# Mutating a nanobody against ThiS

Our target is the thiamine biosynthesis protein ThiS from Alphaproteobacteria: MFKKICIVNGNEFQINQTEFHLEDLVDKFMEDKNIKVAVAVNNKLVVKSEWKKKKIFNGDIIEIVQPFFGG

We start from this nanobody: QVQLVESGGGSVQAGGSLRLSCAASGSISTIFVMGWFRQAPGKEREGVAALFVKFGFKYYANSVKGRFTVSLDNAKNTVYLQMNSLKPEDTALYYCAARDNRLFSPIAFSNMQYWGQGTQVTVSA

Structure prediction before any mutation:
Amino acid sequence: MFKKICIVNGNEFQINQTEFHLEDLVDKFMEDKNIKVAVAVNNKLVVKSEWKKKKIFNGDIIEIVQPFFGG
Amino acid sequence: QVQLVESGGGSVQAGGSLRLSCAASGSISTIFVMGWFRQAPGKEREGVAALFVKFGFKYYANSVKGRFTVSLDNAKNTVYLQMNSLKPEDTALYYCAARDNRLFSPIAFSNMQYWGQGTQVTVSA
């Protein structure tokens, strides 16, 4: 039985829901939801206004980054 | 192992333009972030512009936004910094830097893994 998985920042993330959207994934990934992030799916940037409707499928590669300068 | 070599620095008058180049060689397929930092005399090294090379996202320091543009030529494995409307305050040693890990942290000089030797930019009034 194959489980549905995606890759988030290089790590396996198990998808347990039949409908799973990028906003759900970002919400589960983020401990502090006030941190601003940029998100890409399969090397394509997905703007925040599209996160709710962007479906995540088995094998999708997601990068969640803090793009600003720190330090 | 990644090697970075900057070029294109020089002296210009205020209002002028320069294009810096950062040629990358070695294990470059793993690079996740490339960027430019600068250090003026007596000041700390600061971020200028960054490019997330896998998906093309670009970020700029507020002091250069609208004047500087970062870009990538994949065929030449070279990142450029186009600097327009230069000001004396832009005078600094400019460094190219890269990171291959996906550390969930802001972009900082302390978490970049590979550095070039730097190229001097001098902007006279």

Every structure and binding effect here is computed, and none is measured.

## I107L

The first mutation, I107L in CDR3, is expected to hurt badly. The nanobody's Ile107 rests against target Pro67 and Phe69, and its backbone hydrogen-bonds to the backbone of target Phe68 and Gly70. With leucine, no reliable complex is predicted. Perhaps isoleucine's branch near the main chain helps hold that backbone in shape.

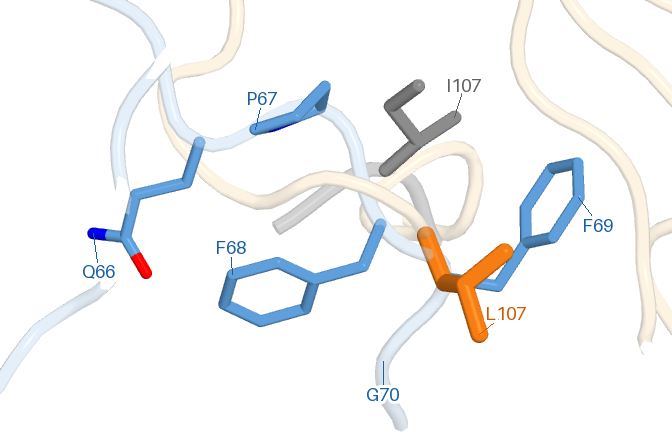
I107L overlaid on the parent pose, with the old side chain gray, the new one orange, and target Gln66 through Gly70 blue. Here and below, any dashes link polar atoms that lie close in one sampled model; only those that persist from model to model count as bonds in the text.

## F104L

F104L, also in CDR3, is expected to hurt. Our Phe104 sits among target Phe29, Met30, Val37, Ile64, Val65 and Gln66, a largely hydrophobic patch. Leucine keeps most of these neighbours but loses Val37, so it probably fills the space less well.

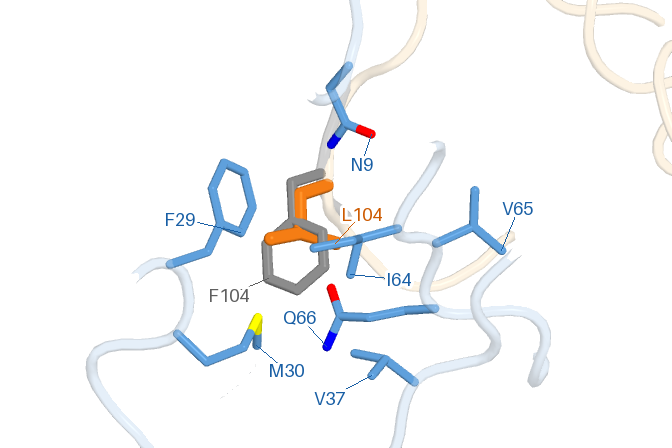
F104L among target Phe29, Met30, Val37 and Ile64.

## A50L

In CDR2, A50L is expected to make little difference. The small alanine touches target Phe69, whereas leucine meets target Phe68, with the nanobody docked differently. The extra bulk brings no predicted advantage, so we keep the parent sequence, our best so far.

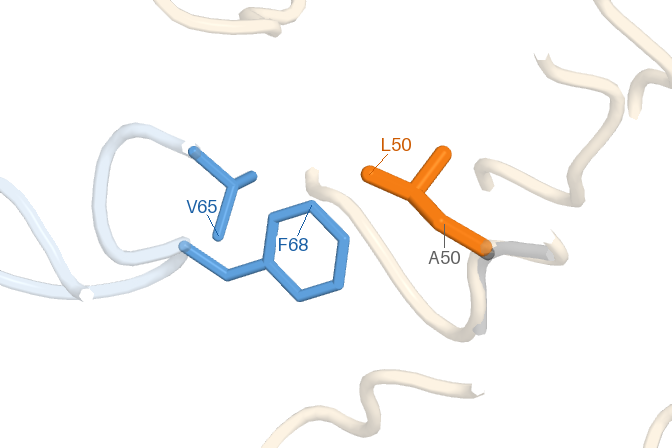
A50L near target Val65 and Phe68, with the old binder overlaid on the new pose.

## R102P

We expect R102P to hurt severely. Arg102 in CDR3 lies against target Asn9 and forms a salt bridge with target Glu63. Proline removes the charge and restricts the backbone, and either could explain why this design finds no convincing placement.

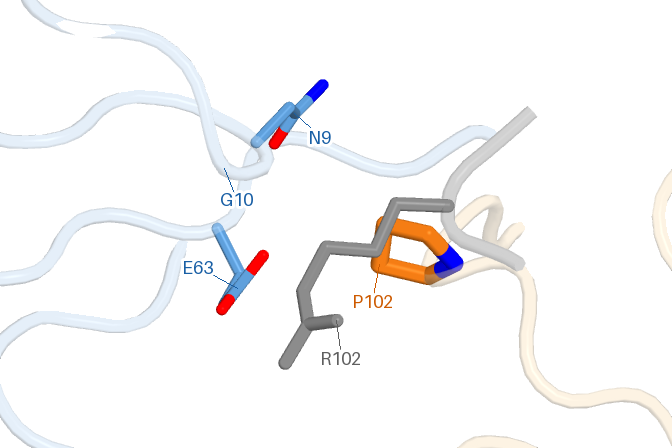
R102P on the parent pose, beside target Asn9, Gly10 and Glu63.

## F55L

Back in CDR2, F55L is expected to hurt. The phenylalanine spans target Ala40, Asn43, Leu45, Glu63 and Val65, while leucine reaches only Ala40 and Glu63. A broad ring seems to cover this surface better than a smaller hydrophobic group.

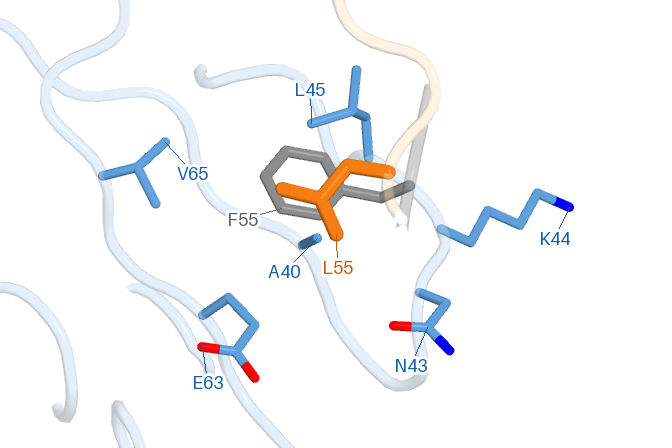
F55L with target Ala40, Asn43, Leu45, Glu63 and Val65.

## Y59F

Y59F, which removes a hydroxyl from CDR2, is expected to help greatly. Either ring contacts target Pro67, Phe68 and Phe69. Elsewhere, framework Phe37 gains contact with target Phe69 as framework Ala61 loses it, our Phe55 leaves target Leu45, and our Ile107 leaves target Pro67.

This nonpolar stretch may prefer a partner without a hydroxyl, though the contacts hardly explain so large a gain. Y59F joins the parent sequence.

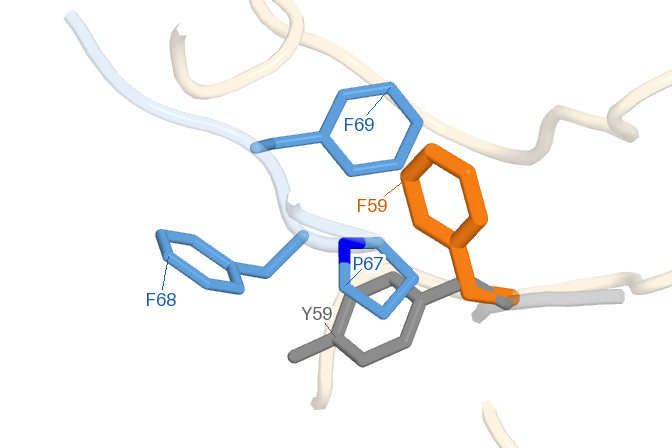
Y59F facing target Pro67, Phe68 and Phe69.

## F32R and I107T

Together, F32R and I107T are expected to hurt the new parent badly. Phe32 in CDR1 normally touches target Glu63 and Val65, and our Ile107 touches target Phe69. Arginine might seem a partner for the glutamate, and threonine keeps isoleucine's branching, yet no dependable complex emerges. Lost hydrophobic surface at either position could be responsible.

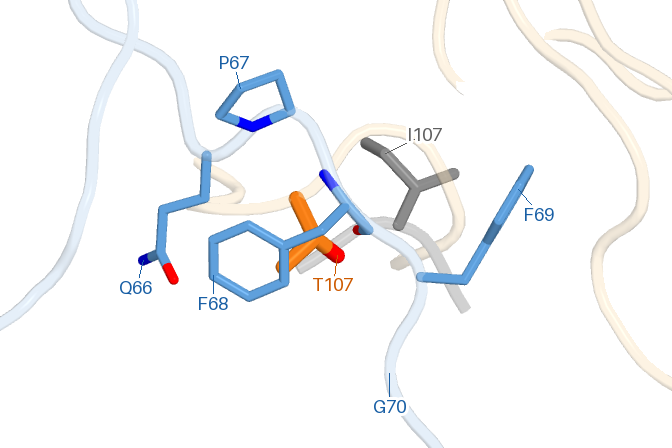
I107T on the parent pose, along target Gln66 through Gly70.

## S105H and P106S

The CDR3 pair S105H and P106S is expected to hurt a great deal. In the parent, Ser105 only grazes target Gln66, while Pro106 sits against target Gln66 and Phe68. The variant cannot be placed reliably. Histidine may crowd the site, or losing proline may loosen the loop.

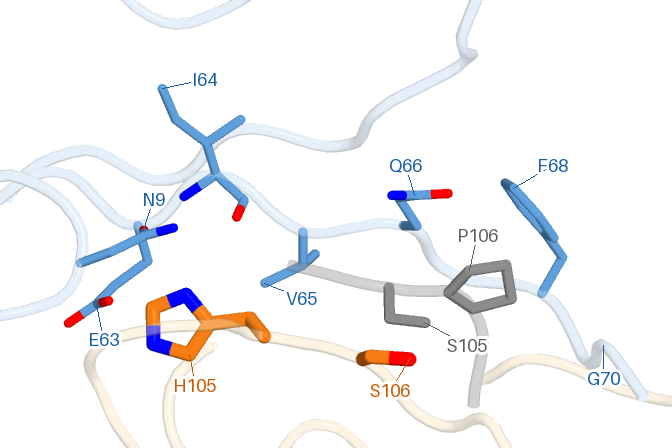
S105H and P106S on the parent pose, near target Gln66 and Phe68.

## R102K and A108P

We expect R102K with A108P to hurt severely. Our Arg102 pairs with target Glu63, and our Ala108 just brushes target Gly70 and Gly71. After the mutations, the docking is uncertain. Lysine keeps the charge but differs in reach and hydrogen bonding, while proline may distort the neighbouring backbone. We cannot separate the two.

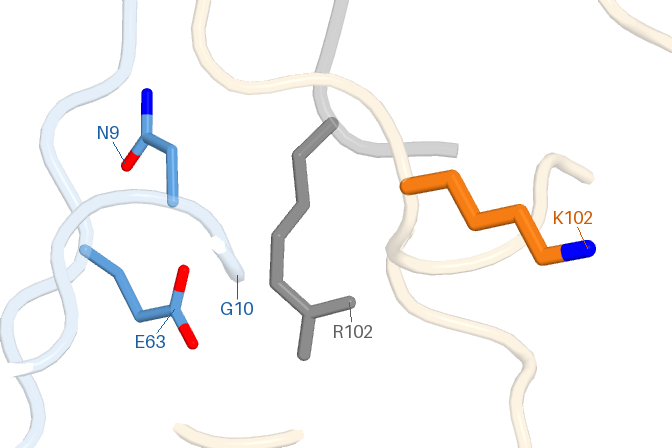
R102K on the parent pose, with target Asn9, Gly10 and Glu63.

## F52K and S105G

F52K plus S105G is expected to hurt substantially. Phe52 in CDR2 covers target Val65 and Pro67, whereas our Ser105 makes little contact. No credible complex remains, perhaps because lysine brings charge to a nonpolar surface, or because glycine makes CDR3 too flexible.

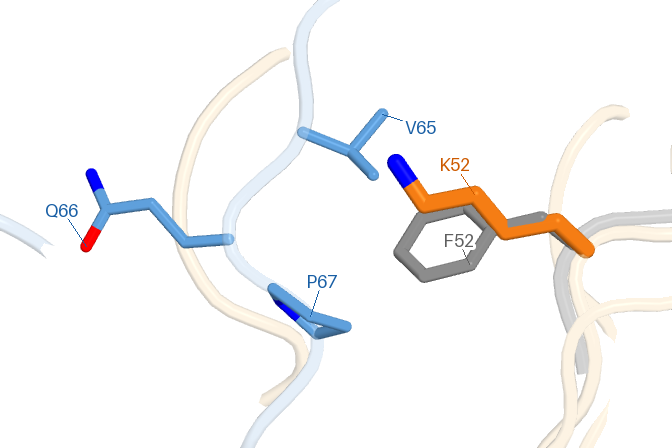
F52K on the parent pose, over target Val65, Gln66 and Pro67.

## F55D and P106Y

Combining F55D with P106Y is expected to hurt badly. A short acid replaces the ring lying on target Ala40, Asn43, Glu63 and Val65, and it could repel the glutamate. Tyrosine replaces the compact proline beside target Gln66 and Phe68. Either might account for the lack of a trustworthy pose.

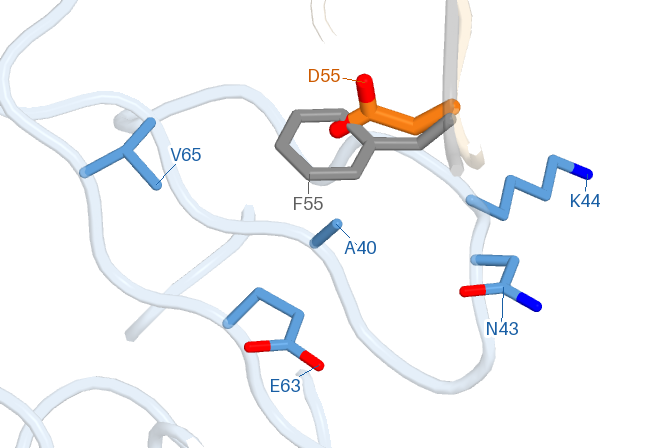
F55D on the parent pose, with target Ala40, Asn43, Glu63 and Val65.

## F32H and F52V

F32H and F52V are jointly expected to hurt a lot. Both parent rings touch target Val65, with Phe32 also reaching target Glu63 and Phe52 reaching target Pro67. Making one more polar and the other smaller plausibly weakens that shared cover, and the prediction gives no firm placement.

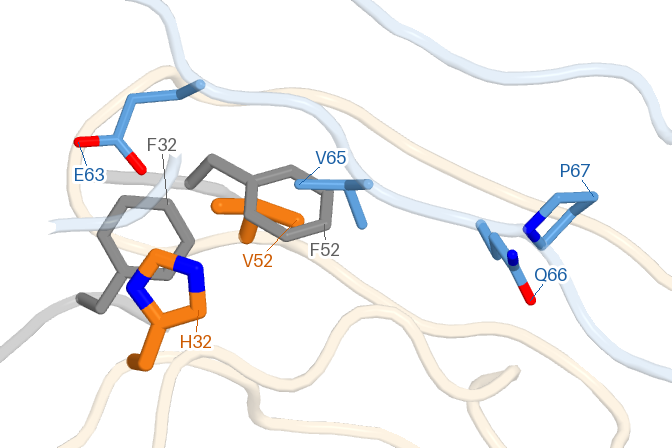
F32H and F52V with target Glu63, Val65, Gln66 and Pro67.

## P106H and I107L

We expect P106H with I107L to hurt greatly. The parent residues follow the target from Gln66 to Gly70, but this design has no reliable interface. I107L was already damaging alone in the starting sequence, so it may suffice here, and the histidine's share is unknown.

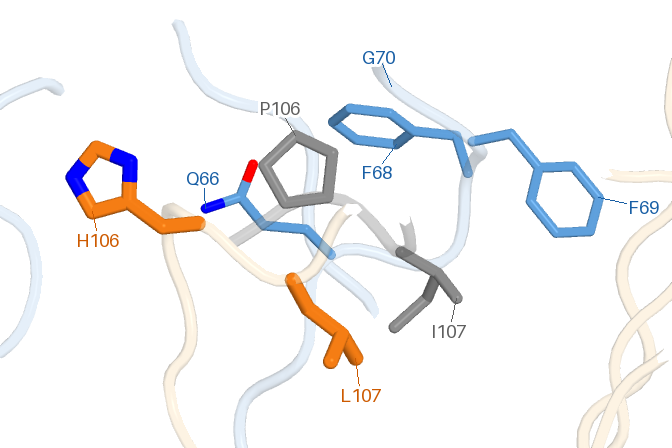
P106H and I107L on the parent pose, beside target Gln66, Phe68, Phe69 and Gly70.

## I107Y and A108L

Enlarging two CDR3 neighbours, through I107Y and A108L, is expected to hurt severely. This is where the parent's backbone bonds to target Phe68 and Gly70 and skims Gly71. The variant has no convincing pose, possibly because the added bulk obstructs that close approach.

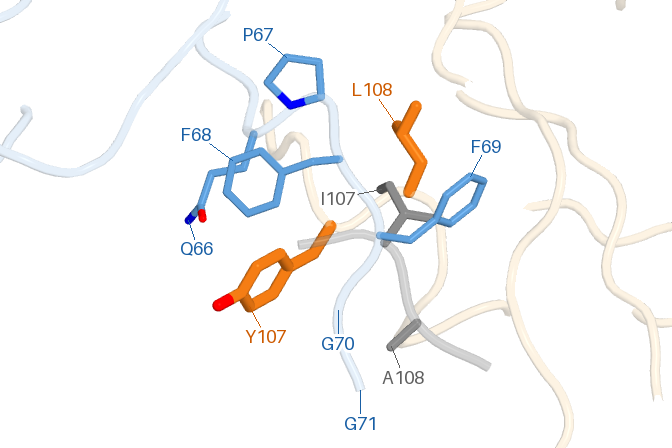
I107Y and A108L on the parent pose, along target Gln66 through Gly71.

## F104S

On its own, F104S is expected to hurt badly. Small, polar serine replaces the ring nestled against target Phe29, Met30, Val37 and Ile64, and no dependable complex is predicted. Given the milder loss with leucine earlier, both size and hydrophobicity appear to matter.

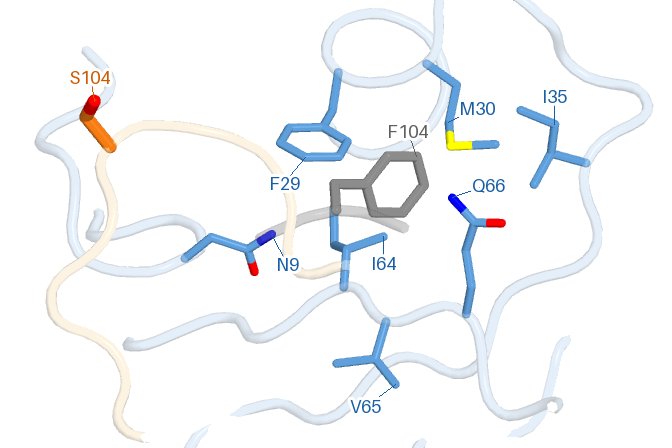
F104S on the parent pose, among target Phe29, Met30, Ile35 and Ile64.

## K54S and F59V

In CDR2, K54S with F59V is expected to help. Our Lys54 only grazes target Asn43, and serine lightly touches both that residue and target Glu63. Val59 keeps the contacts with target Pro67, Phe68 and Phe69, although framework Phe37 loses its contact with Phe69.

Position 59 apparently can do without a ring, but the contacts do not tell us which mutation brings the gain. Both are carried forward.

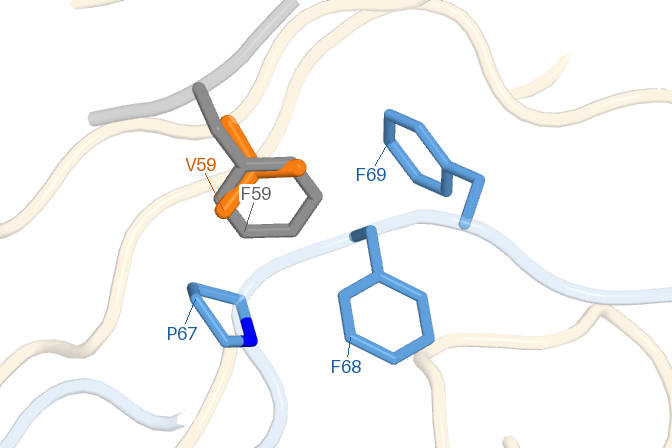
F59V facing target Pro67, Phe68 and Phe69.

## The design with K54S and Y59V

Our best design overall differs from the start by K54S and Y59V, and is predicted to bind far better: QVQLVESGGGSVQAGGSLRLSCAASGSISTIFVMGWFRQAPGKEREGVAALFVSFGFKVYANSVKGRFTVSLDNAKNTVYLQMNSLKPEDTALYYCAARDNRLFSPIAFSNMQYWGQGTQVTVSA

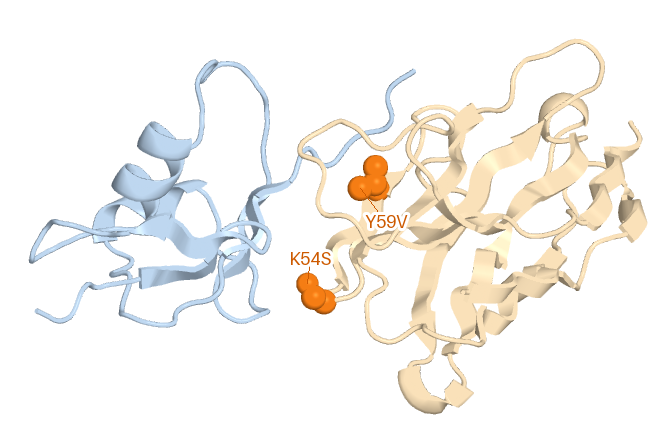
The whole final complex, with the target pale blue, the binder pale orange, and the K54S and Y59V side chains as orange spheres.

So what does ThiS want? The predictions favor a mostly hydrophobic face along target Glu63 through Gly70. On the nanobody, that means phenylalanine at 104, reaching target Phe29, Met30 and Val37, and at 55, over target Ala40 and Val65. Leucine falls short at both. Position 59 does well with a nonpolar side chain, either phenylalanine or, alongside Ser54, valine. The best design also keeps Phe32, Phe52 and Pro106, which change only in pairs of mutations, and Phe57, which is never varied.

The predictions also favor the nanobody's Arg102, for its salt bridge to target Glu63, and its Ile107, where the two backbones pair and even leucine fares poorly. They argue against shrinking the rings at 55 and 104 or putting proline at 102. More tentatively, since the evidence comes largely from paired mutations, avoid charged or polar groups at the hydrophobic contacts, and avoid reshaping CDR3 from 105 to 108.